The target was a protein from an unclassified Lachnoclostridium, annotated as a Rho guanine nucleotide exchange factor; the sequence used may be a single domain. The binding site spanned several strands and their connecting loops, and mixed hydrophobic with polar and acidic residues.

Target sequence: MTKEILLSIAGLHLADGEDGNIEVVTAGDYYNRGGKHYILYDEVTEGMDGHTSNVIKIGENSLEITKKGLMNTRLVVEKGKSHRTVYQTPFGDIELSLTGQELTVTETEERIDIRAEYVLAVNEENLSECTIEMNIRPREAGNLNLQG

Starting design, a 94-residue minibinder: RRRRRVRLSPEEFQELVDVLRRHVPRLSDDDIELLVATAKILFQSGDPNYRILFKAILRAALRYNGLDDYTDDEIEEAVRDFIRKFRRFLRENQ

Modelled complex:
């Protein structure tokens, strides 16, 4: 895996109907430290001064997503465990609980594919079955078709 | 065909504001614009829980303003209409 990568992320929500996903493709930076995958990517909030920084950490049995900016959180999906966290927003804090059901990481020399299945509880209610699908692949100059 | 990071024109931003204004007209214009900004962050960063989180954030904004009389069905309808409009802009940027 190269340092400069393309990241694709999709959240699968059955309650969103037939076209239940928004898939995001973004440029990011990849690091391997201690046998774990780290993906860093930033975004600029239009109409507001500031950046949102995102760190994705992928271990053997866990997926962790940290967001810093207008909203702040640290989400952890770990197979067979429940993790509580706070999602900080401009309108106050939202309490989340993520109960990991499955985590599959498939790695080749040129690609990492991740699928995580978990149950999400929002403020101790509104249980939903959620799936994250992600992939990471090398990014080459001139192949990038992103709006910046 | 992959969806890309969305840069909303001022007109597209206003269309999203108008969706929320129709559903939750008792929120201030400033709060509605802030909700659209938070939704953009959720959707553009690829937050996998974007729908559930946006619903929770909208409910929090209503409660913060003392507007606790909106039903879950009204909130769900607002969220659904907002996401459908936003996803149209994602498809138009392909």

All structures and binding effects described here were computed, and no binder was made or assayed. Each design was built from, and compared with, the best one so far, called the working design. Mutations always refer to the binder.

## Design 1: I41V

Binder I41, in helix 2, packed against target L70 and M71. With valine there, the modelled interaction was about as strong, and the mutation was not kept. V41 held both contacts and added target T45, suggesting that a slightly smaller branched side chain sufficed.

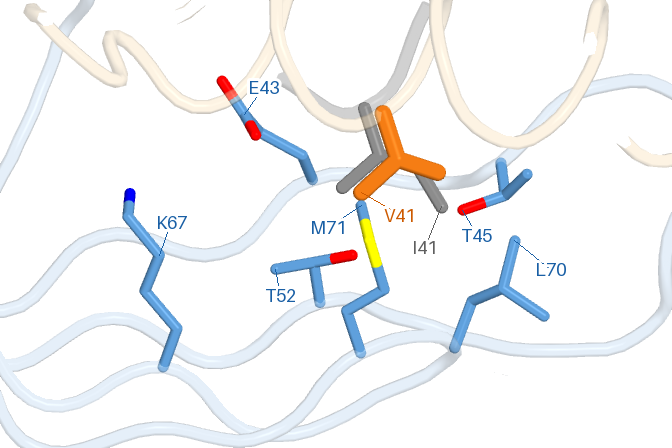
I41V near target T45, L70 and M71, with the old side chain in gray, the new one in orange and target residues in blue. Here and below, any dashes link polar atoms that lie close in one sampled model; the text counts only contacts that most of the models share.

## Design 2: I52V and A60I

Both mutations lay in helix 3, where I52 rested on target L120 and A60 only grazed target F91. The design was predicted to bind worse and was dropped. V52 touched target L120 and V122, and I60 met target F91 and I94, but the pose shifted and helix 2 lost contacts with target M71 and F91. Added bulk at position 60 may have displaced the binder, although neither mutation was tried alone.

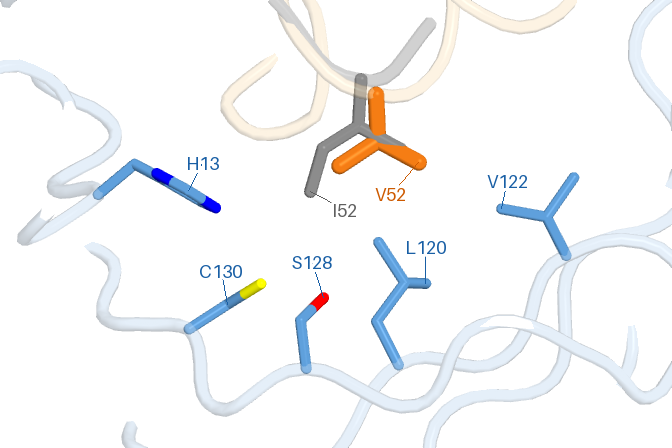
I52V with target H13, L120 and V122.

## Design 3: L53K

Binder L53, in helix 3, lay against target Y87 and L96. The lysine variant was expected to be a weaker binder and was set aside. K53 retained only Y87, the pose moved, and binder L42 and D47 lost their target contacts. Placing a charge among largely hydrophobic neighbours was probably costly.

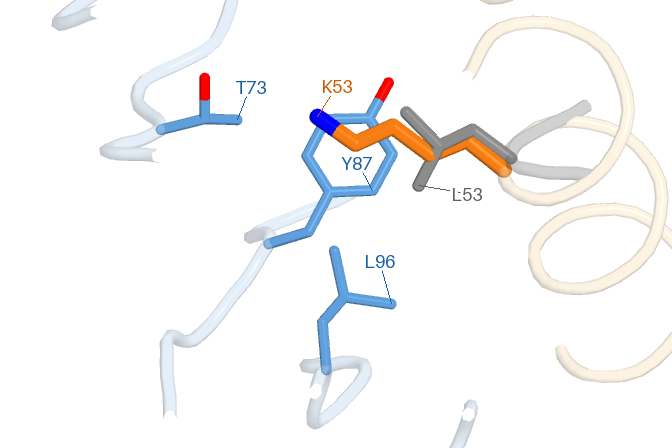
L53K beside target Y87 and L96.

## Design 4: S45N

Binder S45, at the end of helix 2, hydrogen-bonded to target K67 and, through its backbone, to target Y41 and E43. Asparagine left predicted binding essentially unchanged and was not adopted. N45 kept the backbone bond to Y41, packed against E43 and hydrogen-bonded to target T52, so one set of polar contacts apparently replaced another.

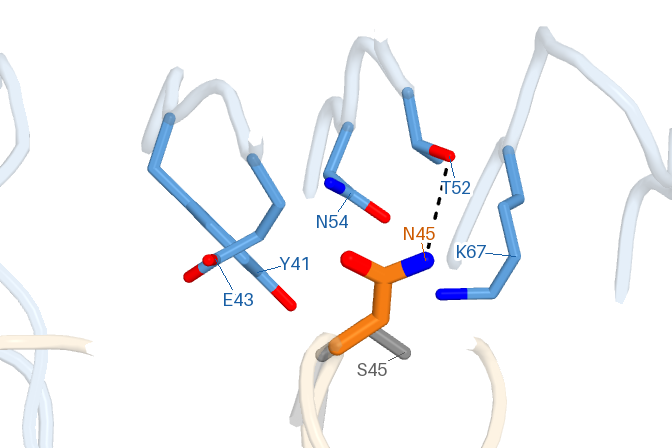
S45N among target Y41, E43, T52 and K67.

## Design 5: R87N

In helix 4, binder R87 formed a hydrogen bond to the backbone of target D19. The variant was predicted to bind about equally well, and the working design stood. N87 made the same bond and also touched target I22, implying that this contact did not need a positive charge.

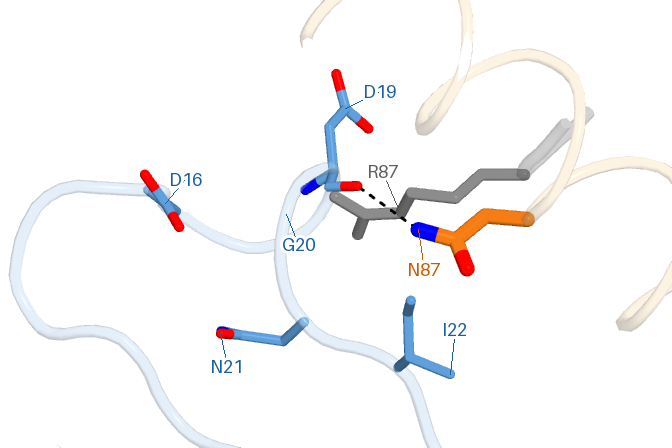
R87N near target D19 and I22.

## Design 6: K40T

Binder K40, in helix 2, packed against target E46 and formed a salt bridge with it. The modelled interaction hardly changed with threonine, which was not retained. T40 gave up the bridge and merely brushed target T45. The ion pair may have contributed little, as is common when charges are exposed to water.

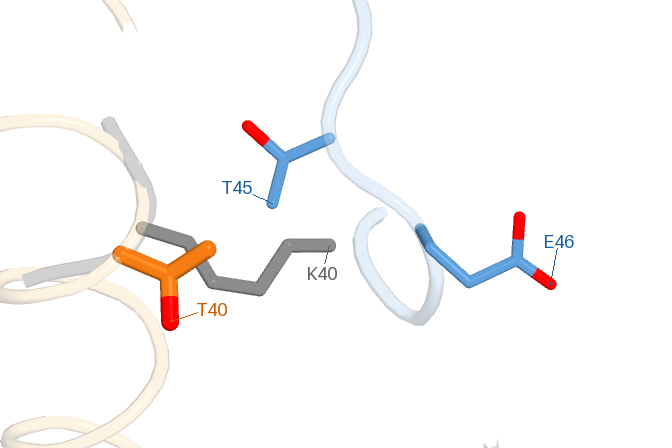
K40T with target T45 and E46.

## Design 7: L53H

Histidine replaced binder L53, the residue contacting target Y87 and L96. This design was expected to be neither a stronger nor a weaker binder, and leucine stayed. Like lysine, H53 touched only Y87, so losing L96 could not by itself explain the lysine result. A mostly uncharged ring was perhaps easier to bury beside the tyrosine.

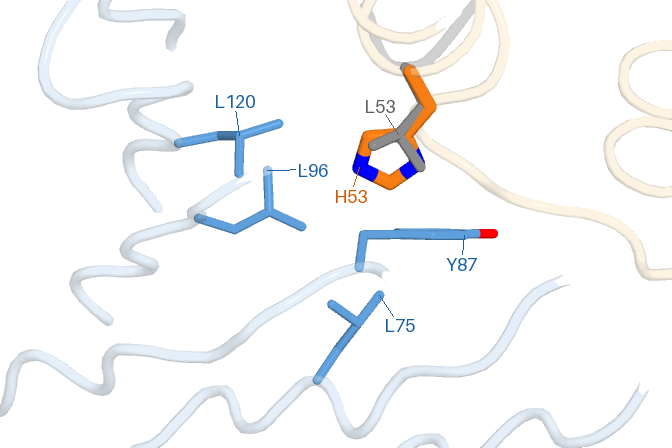
L53H beside target Y87 and L96.

## Design 8: A61W

Binder A61, in helix 3, sat against target F91. The tryptophan variant was predicted to bind far worse and was discarded. It could not be placed on the target with confidence, so no new contacts could be assigned. The large indole probably did not fit where a methyl group had met the phenyl ring.

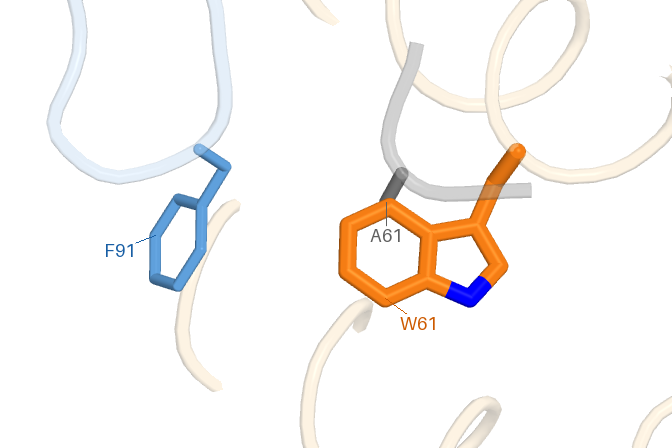
A61W with target F91.

## Design 9: R3E and I57F

Binder R3, in the N-terminal loop, lay only loosely near target I22 to V25, while I57, in helix 3, packed against target T89, F91 and I94. The modelled interaction became weaker, and neither mutation was kept. E3 remained peripheral, but F57 lost F91, and helix 2 lost contacts with target M71 and Y87. The rigid ring may have fitted poorly, though the charge reversal near acidic target E23 could also have contributed.

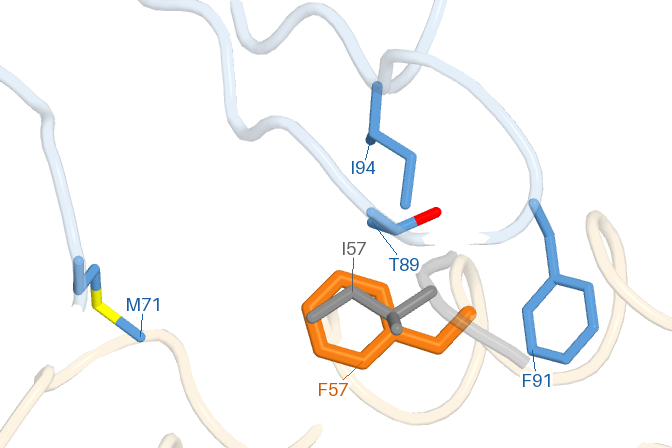
I57F among target T89, F91 and I94.

## Design 10: L42I

Binder L42, in helix 2, touched target M71 and Y87. Its isomer was predicted to bind much the same and was not taken forward. I42 kept M71 but not Y87, suggesting that this particular tyrosine contact was dispensable.

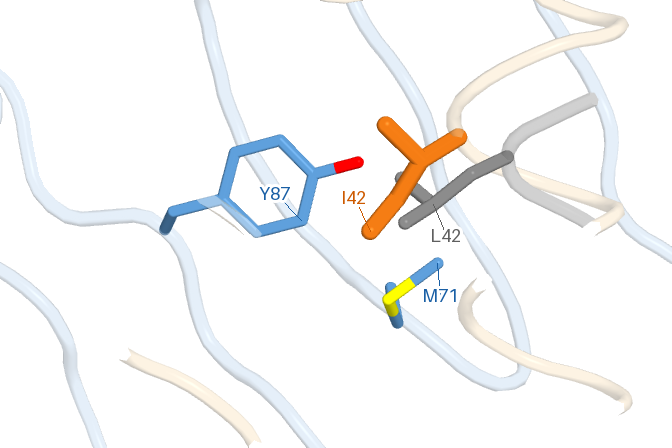
L42I with target M71 and Y87.

## Design 11: I32L

Binder I32, in helix 2, had no consistent contact with the target. The leucine variant was expected to be a stronger binder and became the working design. L32 made no consistent contact either. Elsewhere, binder Q44 gained target E43, and binder I52 moved from target L120 to V122. These contacts did not clearly explain the gain; leucine, which favors helices more than isoleucine does, may have steadied helix 2.

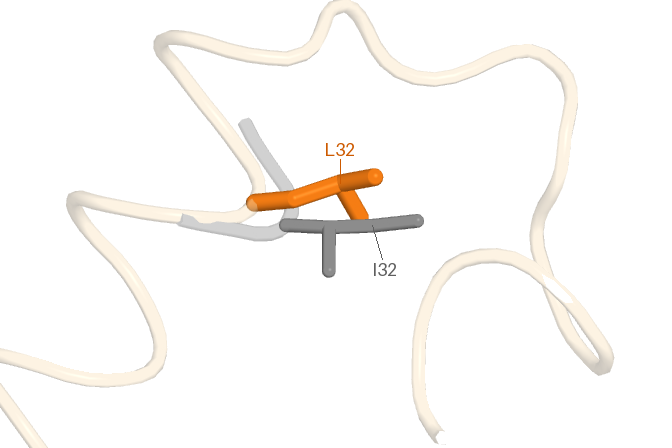
I32L, with no target residue close enough to be drawn.

## Design 12: D47A

Binder D47, in the loop between helices 2 and 3, only skimmed target L75 and Y87 in the working design, though it had hydrogen-bonded to Y87 at the start. Alanine made the modelled interaction much weaker and was rejected. A47 packed against Y87, but the pose shifted and helix 2 lost contacts with target L70, M71 and P90. The aspartate may have shaped the loop that positioned both helices.

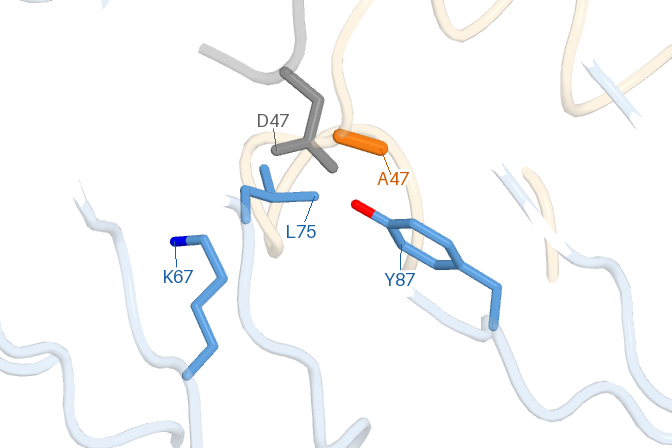
D47A near target L75 and Y87.

## Design 13: R7K and L53Q

Binder R7, in the N-terminal loop, had only marginal contact with target E46, whereas L53 packed against target Y87 and L96. The design was expected to be a far weaker binder and was abandoned. K7 stayed marginal, and Q53 packed firmly against nothing. A flexible polar amide in hydrophobic surroundings was the likelier cause, but the two effects were not separated.

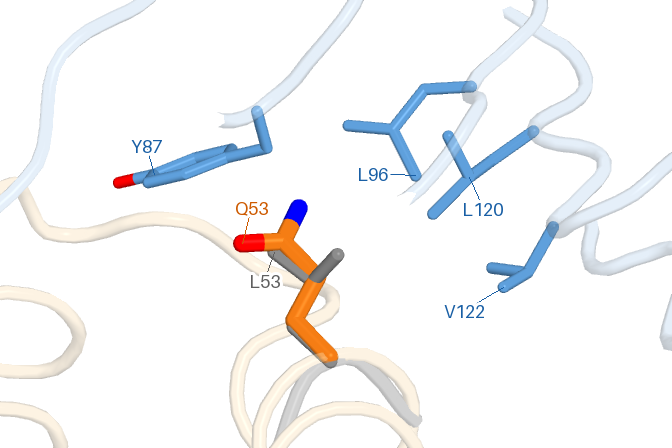
L53Q among target Y87, L96 and L120.

## Design 14: K40Q and I52R

Binder K40 formed a salt bridge with target E46, and binder I52 rested on target V122. The double mutant was predicted to bind better and became the working design. Q40 packed against target T45 and E46 and hydrogen-bonded to the E46 backbone. R52 hydrogen-bonded to target S128 and the backbone of target N126. Binder P10 and F13, in helix 1, also gained contacts with the E46 loop. Both new side chains plausibly suited the polar edges of the site, but neither could be credited individually.

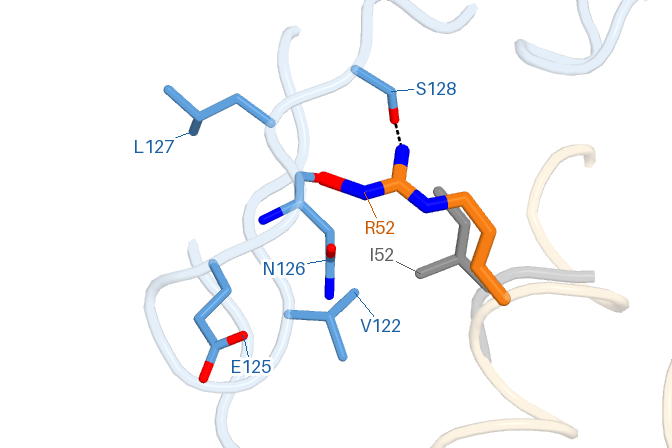
I52R with target V122, N126 and S128.

## Design 15: L8K and I57M

Binder L8, in the N-terminal loop, scarcely reached target E46, while I57 contacted target M71, T89, F91 and I94. With both mutations the modelled interaction was far weaker, so they were dropped. K8 made no firmer contact, M57 lost M71 and I94, and binder R2 lost its salt bridge to target E23. Methionine may have filled the hollow less well than branched isoleucine, or L8K may have disturbed the binder's own packing.

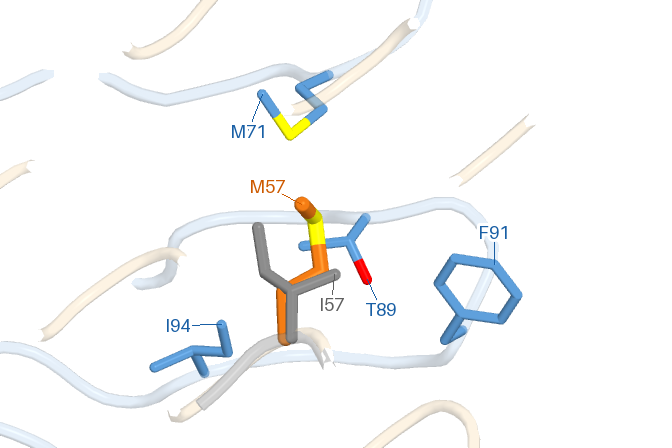
I57M among target M71, T89, F91 and I94.

## Design 16: I41W and R87Y

Binder I41 packed against target L70 and M71, and binder R87 now formed a salt bridge with target D19. The design was predicted to bind much worse and was not kept. W41 retained its contacts and added target T52, K67 and Y87, while binder Y87 traded the bridge for packing on target I22. Contacts with target E23, E46 and L70 were lost elsewhere. The indole may have crowded the interface, although the lost bridge could also have mattered.

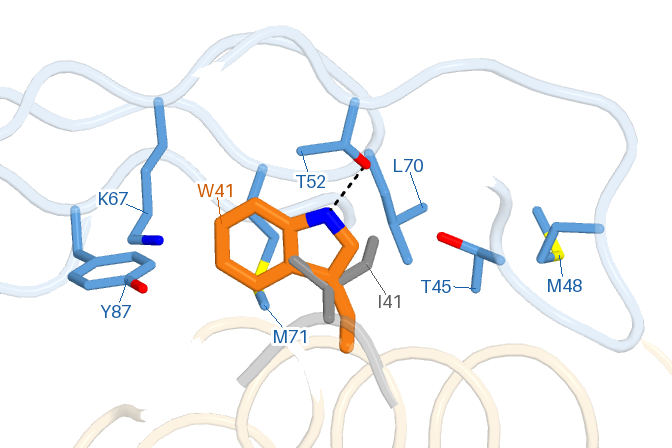
I41W among target T52, K67, L70, M71 and Y87.

## Final design and preferences of the target

The best design was design 14, carrying I32L, K40Q and I52R. It was expected to be a much stronger binder than the starting design, and its interface was modelled with confidence.

Final sequence: RRRRRVRLSPEEFQELVDVLRRHVPRLSDDDLELLVATAQILFQSGDPNYRRLFKAILRAALRYNGLDDYTDDEIEEAVRDFIRKFRRFLRENQ

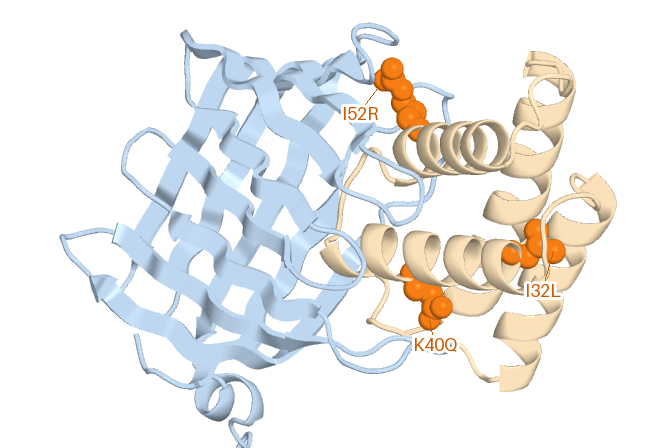
The final complex, with the target in pale blue, the binder in pale orange and side chains differing from the start as orange spheres.

The predictions favored a closely fitted hydrophobic core built from helices 2 and 3. Binder L34, L35, I57 and A61 surrounded target F91, I41 and L42 covered target M71, and L53 met target L96. Modest aliphatic residues suited positions 41 and 42, and position 53 accepted leucine or histidine. Isoleucine at 57 and alanine at 61 were best left in place, as was D47 in the connecting loop. Leucine was preferred at position 32, away from the target.

At the edges, the predictions favored Q40 and R52 as a pair, with hydrogen bonds to the target loops containing E46 and N126. Positions 45 and 87 tolerated asparagine.

The substitutions to avoid were lysine at 53, alanine at 47 and tryptophan at 61. Glutamine at 53, phenylalanine or methionine at 57, isoleucine at 60 and tryptophan at 41 were also suspect, though each was tried only alongside another mutation. Extra contacts from a larger side chain did not reliably improve predicted binding when established contacts were lost elsewhere.